Client: The target is a DUF2158 domain-containing protein from Paracoccaceae: MKVELGSVVYLKSGGPLMTVEELGEHADARCAWFVDLAVQREWFALAALQPQDPPKAGVASPAKKVVK

The starting antibody Fv is: VH: QVQLPESGPRLVKPSETLSLTCSVSGESITSGYSSWTWIRQHPGKGLEWIGNILSSGSTSYSPSLKTRLTISIDTSKNQFYLRLNSATAADTAVYYCARMTRYYDYETDQVIQEVVWGQGTTVTVSS VL: DIVMTQSPLSLPVTPGEPASISCRSSQSLLHSNGLTFLDWYLQKPGQSPQLLIYLVSNRASGVPDRFSGSGSGTYFTLKISRVEAEDVGVYYCMQSLSRHSTFGQGTKVEIK

The two are predicted to dock like this:
Amino acid sequence: MKVELGSVVYLKSGGPLMTVEELGEHADARCAWFVDLAVQREWFALAALQPQDPPKAGVASPAKKVVK
Amino acid sequence: QVQLPESGPRLVKPSETLSLTCSVSGESITSGYSSWTWIRQHPGKGLEWIGNILSSGSTSYSPSLKTRLTISIDTSKNQFYLRLNSATAADTAVYYCARMTRYYDYETDQVIQEVVWGQGTTVTVSS
Amino acid sequence: DIVMTQSPLSLPVTPGEPASISCRSSQSLLHSNGLTFLDWYLQKPGQSPQLLIYLVSNRASGVPDRFSGSGSGTYFTLKISRVEAEDVGVYYCMQSLSRHSTFGQGTKVEIK
């Protein structure tokens, strides 16, 4: 199991839910969250993060393309 | 079973652009954990890291080549590219592409690192 | 950028004997996340390089346990406990701490 771009995570010690915006080359991820209306961004070691829900395995329902 | 064949002209004239393609099979180049890397090896010499590109388009280049070097990615073709402008005889080498992957496995609580190399292609820069 | 210096550059060995290769970096390879970004590669004659050891001491998949890595900060060692004929080739250390990775010069291991 791995954290993916767009995964929802939190620090293993607790704290707010964060969104993974970027996966780094040092086993780290840049995560974003809000404090009030201000977006916060910080790099965290992947080992310090807990994924809220693992990415679902392989097969998605057929996607409908919505074309106007 | 990821494979990374390199392709491109084997002979390049001085002052022309050295252009190579790495075709990625067995994996989507949009994978978030991989850096897509070029490395070269001059005749009888050691390995030289040239640069890389991430699926996001972010690049890092060797300072010695930075002014002549462009690495790009085409996710729809599952390929990444090397362009080295103003080639000289000093650019004669075997060129490798590589997928360098580093991720955290939550099942084992370990960082895992994997590298897949292409077979290499010899490029000669000569009149 | 970070300079990687290997010693020795040439290492003739007799099968069954141990071998040791050192690698020194011009600055610490310890990242603030606690990991040290030093890897070892082997390039066998006529082949592409292959990852041997990553993050100082972790063996890559399929690498025999006679290979071990150790070290910290700026000084690292690769050891082969008992050299086999298939171990000949050029060994490289590489740092991946900085944005611009760098290799050592290589150590040629050959049967004498």

How does it sit?

Consultant: Numbering sequentially along each chain, VH CDR-H3 lies across the target's N-terminus, A27, L46, A47 and P51. VH CDR-H2 meets target E25, and VL loops surround target H26. All structures and binding outcomes here are predictions from modeled complexes, not measurements.

Client: VH Y106 packs against target M1, V3 and P51 and hydrogen-bonds to the M1 and L46 backbones. What does Y106I do?

Consultant: It ranks lower. Isoleucine still touches M1 and P51 but loses V3 and the hydrogen bonds, probably lacking tyrosine's reach and polar tip.

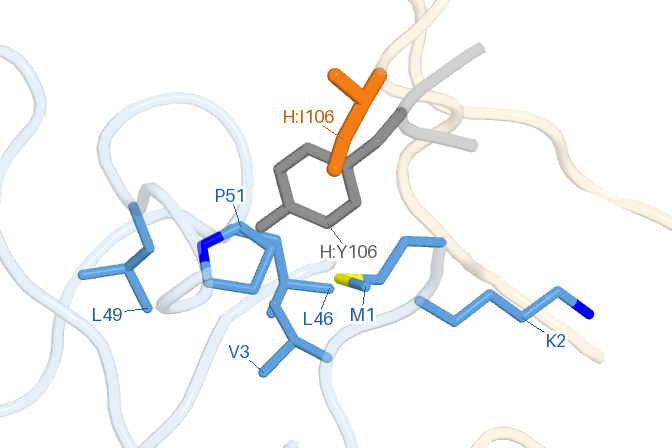
VH Y106I near target M1, V3, L46 and P51, with the old side chain gray, the new orange and the target blue. Throughout, dashed lines are the polar contacts of just the one model drawn; the text follows the consensus of the predictions, so the two can differ.

Client: Consider VH Y33F with VL N33S/S96L/L97E. VH Y33 rests on target K2, V3 and L23, bonding to V3's backbone; the VL residues hydrogen-bond to target H26.

Consultant: This mutant is expected to bind more weakly. VH F33 keeps packing but has no hydroxyl for V3, and VL S33 only grazes H26, while VL 96 and 97 keep their backbone bonds. The missing hydrogen bonds may contribute, but no mutation is isolated.

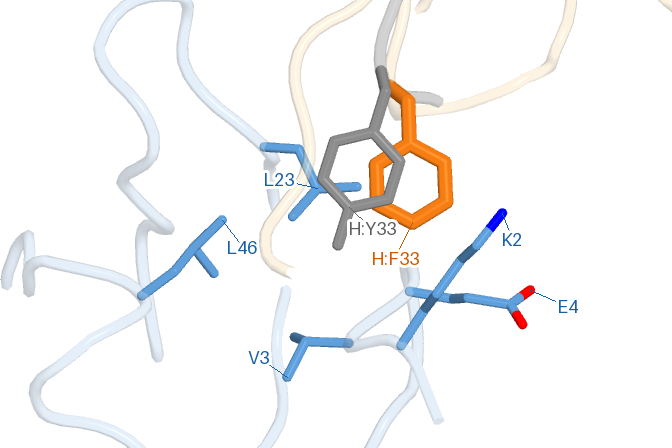
VH Y33F beside target K2, V3, E4 and L23.

Client: And VL S101K, where serine makes no lasting contact?

Consultant: That ranks higher and becomes the baseline. Lysine forms a salt bridge with target E25, likely supplying reach and charge that serine lacks. Elsewhere, VH D105 gains a bond to target M1's backbone, and VH D109 loses its salt bridge to target K12.

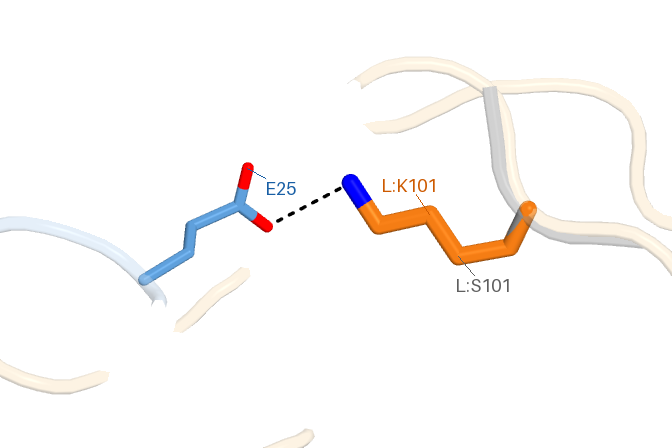
VL S101K with target E25.

Client: VL L97 bonds to target H26 through its own backbone. What about L97E alone?

Consultant: The ranking holds level, so leucine stays. Glutamate keeps the bond, as a backbone contact can whatever the side chain.

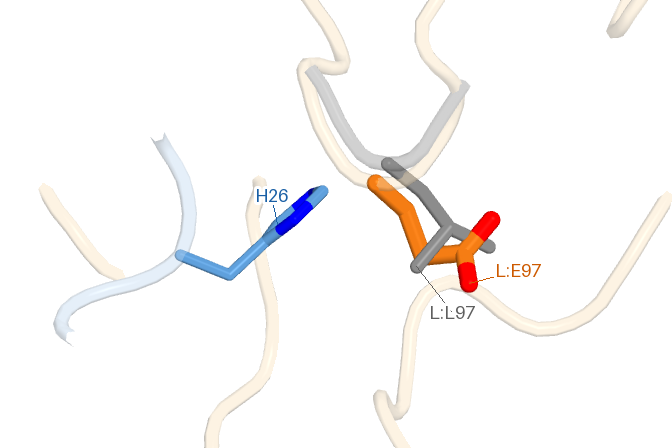
VL L97E with target H26.

Client: VH E107 only brushes target M1. How does E107D fare?

Consultant: It is expected to be a stronger binder and is carried forward. Aspartate packs against M1 and hydrogen-bonds to its backbone. The shorter acid may fit better here, though one comparison is thin evidence.

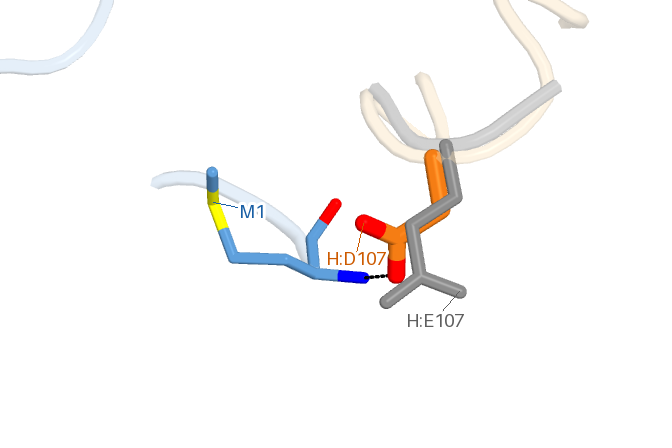
VH E107D with target M1.

Client: Take VH Y33G/V111Y. Y33 covers target K2, V3 and L23, and V111 touches target A27.

Consultant: The pair ranks higher and joins the baseline. Glycine gives up nearly all of Y33's contacts, while Y111 keeps A27 and reaches target A47, bonding to its backbone. The added reach may outweigh the loss, or removing Y33 may ease crowding.

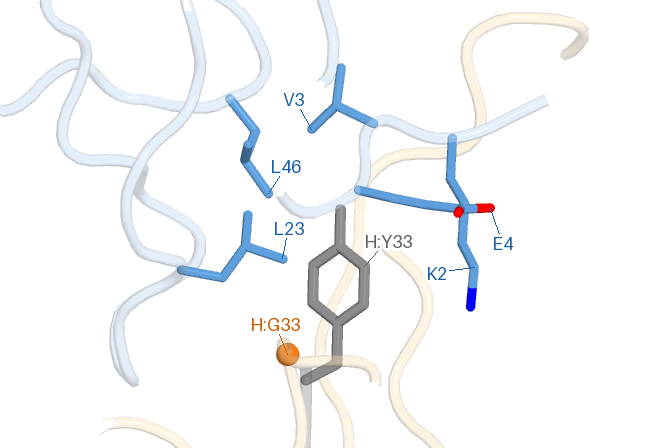
VH Y33G near target K2, V3 and L23.

Client: What about VH R102L/Y104F with VL H31Y/L97F? R102 bonds to target E25's backbone, Y104 lies on target L46 and A47, and both VL residues contact target H26.

Consultant: Binding is predicted to strengthen, and all four are kept. VH L102 trades the E25 bond for packing on target A27, and VL Y31 adds a hydrogen bond to H26. VH F104 and VL F97 preserve the old contacts, while VH Y111 lets go of A47. Nonpolar cover for A27 and a better hold on H26 are plausible reasons, neither isolated.

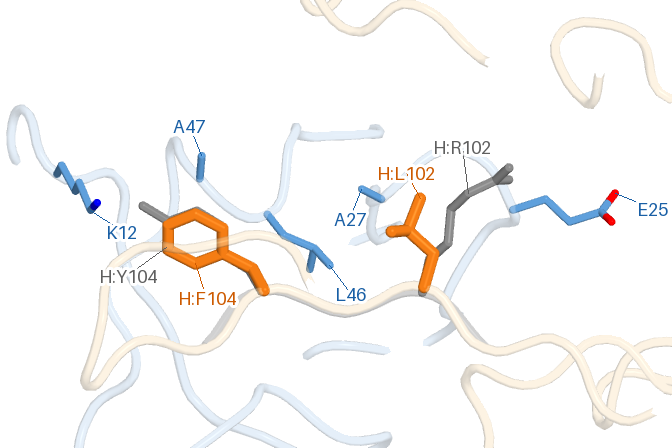
VH Y104F/R102L near target E25, A27, L46 and A47.

Client: Now VH Y103I/Y111N with VL F37N/F97Y. In order, the old residues contact target K2, A27, H26 and H26.

Consultant: This ranks far lower. VH I103 and VL Y97 keep their contacts, but VH N111 scarcely reaches A27. VL N37 swaps packing for a hydrogen bond to H26, while VL Y31 and S96 lose theirs. Removing aromatic walls around H26 and A27 probably contributes.

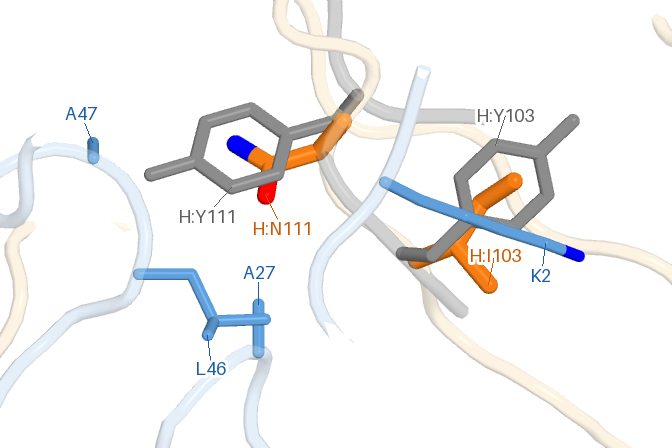
VH Y103I/Y111N near target K2 and A27.

Client: VH F104 sits on target L46 and A47. What if F104Y restores the hydroxyl?

Consultant: There is no clear change, and phenylalanine remains. Both rings cover the same nonpolar patch, suggesting Y104F added little to the earlier gain.

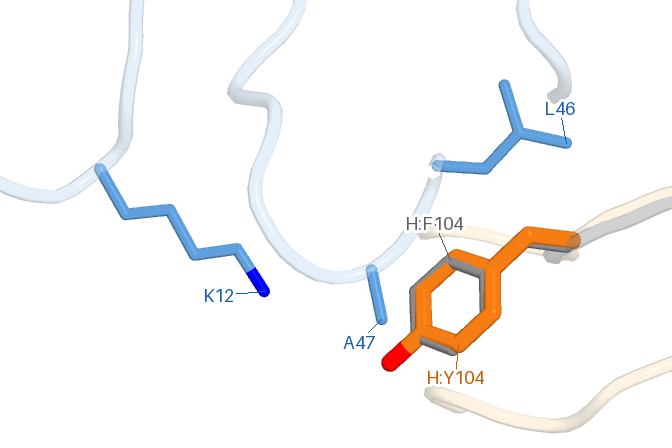
VH F104Y by target L46 and A47.

Client: And VH T30S, where threonine skims target L5?

Consultant: It ranks about the same and is not adopted. Serine also skims L5, so the missing methyl apparently matters little at this edge.

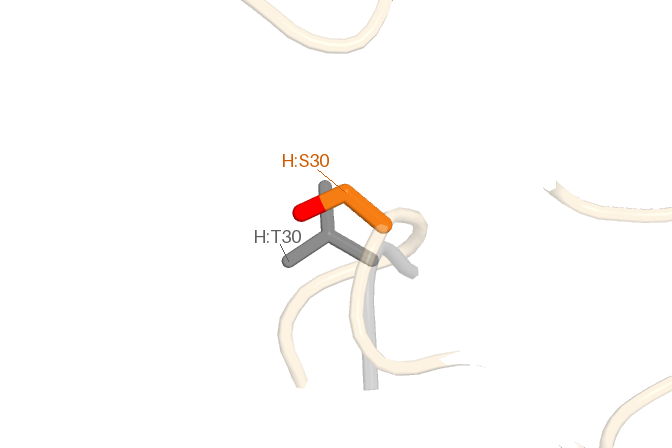
VH T30S, with no target residue close enough to show.

Client: VH N52 hydrogen-bonds to target E25, and VH L102 touches target A27. How about N52L/L102F?

Consultant: Expect a much weaker binder. L52 hardly meets E25, and VH L54 loses contact with it too, although F102 adds packing on target H26. Leucine may be a poor neighbor for the carboxylate, or the larger ring may shift the fit.

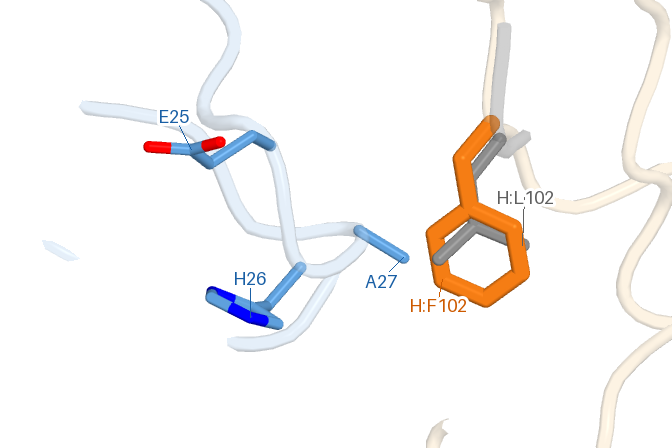
VH L102F beside target E25, H26 and A27.

Client: VH D107 bonds to target M1's backbone. What happens on going back with D107E?

Consultant: The ranking is essentially unchanged, and aspartate stays. Glutamate loses the bond without an evident penalty, so aspartate's earlier advantage seems to depend on context. The contacts don't explain why.

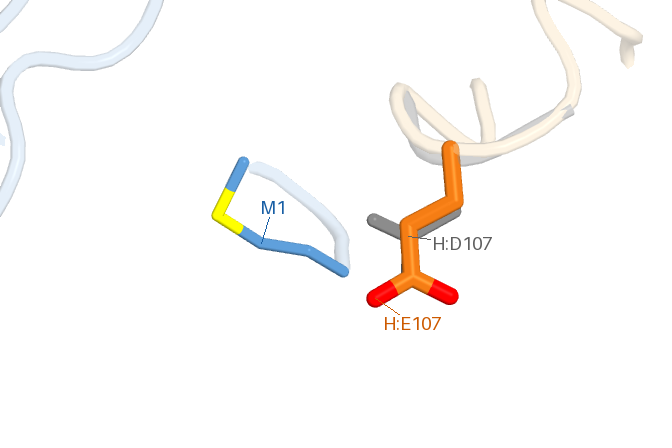
VH D107E with target M1.

Client: And the reversal VH G33Y/Y111V? G33 grazes target L23, and Y111 rests on target A27.

Consultant: It ranks below the baseline. Y33 recovers its packing and its bond to target V3, and V111 still touches A27. This supports the glycine and tyrosine pairing without separating them, and shows that more contacts need not mean stronger predicted binding.

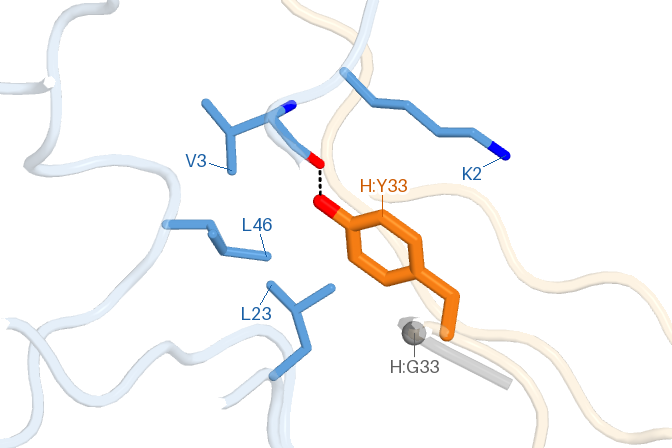
VH G33Y near target K2, V3 and L23.

Client: Consider VH T30W/N52K/Y106W with VL Y31H. T30 skims target L5, N52 bonds to target E25, Y106 spans target M1 to V3, L46 and P51, and Y31 holds target H26.

Consultant: The mutant falls far down the ranking. VH W30 still only skims L5, while K52 gains a salt bridge to E25. W106 keeps its packing but bonds to target L49's backbone instead of L46's, and VL H31 loses the hydrogen bond to H26. Added bulk or that lost bond may be responsible; the contacts don't settle it.

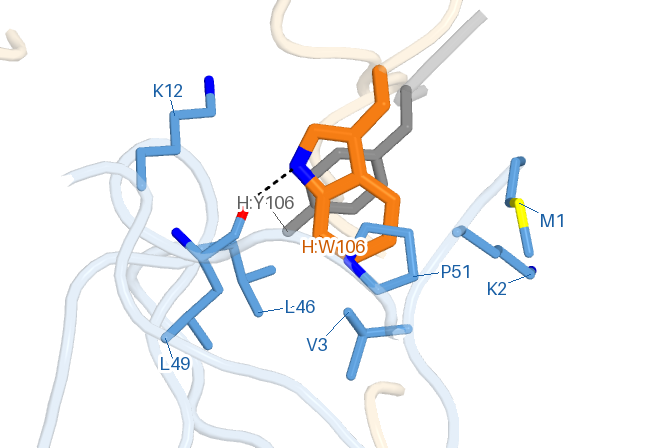
VH Y106W among target M1, K2, V3, L46, L49 and P51.

Client: VH S35 makes only glancing contact with target E25. What does S35A do?

Consultant: It ranks about level, leaving the baseline alone. Alanine is similarly marginal, and VH N52 loses its bond to E25. That bond therefore seems dispensable, and its loss alone is unlikely to explain N52L/L102F.

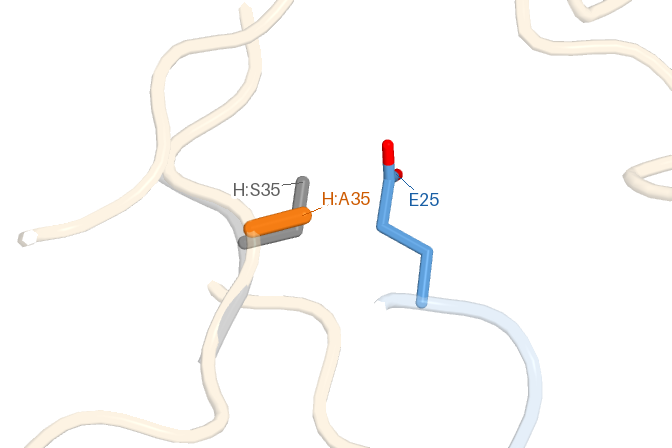
VH S35A with target E25.

Client: What about VH Y106E/D107L? Both old residues bond to target M1, and Y106 also contacts target K2, V3, L46 and P51.

Consultant: Much weaker binding is expected. E106 forms a salt bridge with target K12 and keeps P51, but abandons the rest. L107 makes no stable contact, and VH D105 also releases M1. The new charge pair probably cannot replace the hold on the N-terminus.

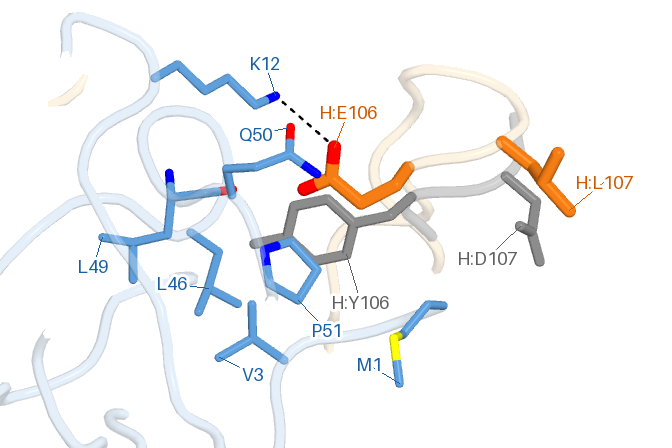
VH Y106E/D107L near target M1, V3, K12, L46 and P51.

Client: Which design is best overall?

Consultant: The one carrying VH Y33G/R102L/Y104F/E107D/V111Y and VL H31Y/L97F/S101K. It ranks far above the start, with a confidently predicted interface: VH: QVQLPESGPRLVKPSETLSLTCSVSGESITSGGSSWTWIRQHPGKGLEWIGNILSSGSTSYSPSLKTRLTISIDTSKNQFYLRLNSATAADTAVYYCARMTLYFDYDTDQYIQEVVWGQGTTVTVSS VL: DIVMTQSPLSLPVTPGEPASISCRSSQSLLYSNGLTFLDWYLQKPGQSPQLLIYLVSNRASGVPDRFSGSGSGTYFTLKISRVEAEDVGVYYCMQSFSRHKTFGQGTKVEIK

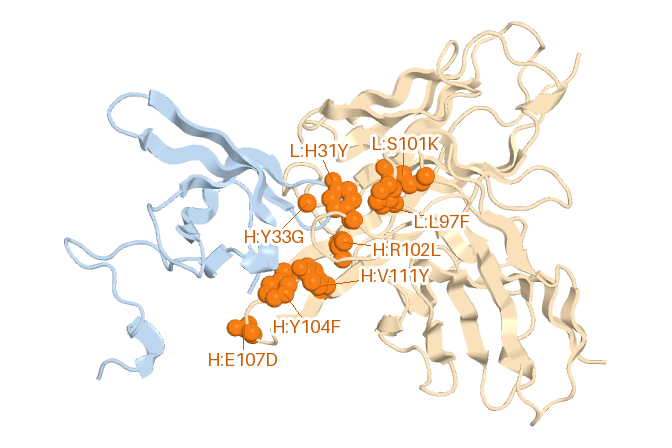
The whole final complex, target pale blue and binder pale orange, with side chains that differ from the start as orange spheres.

Client: So what does this target want?

Consultant: The predictions favor tyrosine at VH 106, spanning the target's N-terminus and P51 while bonding to L46's backbone, with acids nearby at VH 105 and 107. They favor lysine at VL 101 opposite target E25, and either phenylalanine or tyrosine at VH 104 over target L46 and A47.

From grouped mutations, and so less certainly, they favor aromatics at VL 31 and 37 around target H26, leucine at VH 102 against target A27, and tyrosine at VH 111 paired with glycine at VH 33. VL 97 works through its backbone and tolerates varied side chains.

They argue against replacing VH Y106, stripping the rings around H26 and A27, or putting leucine or lysine at VH 52, although those last substitutions never appear alone. A new salt bridge does not by itself make up for disrupting the rest of the interface.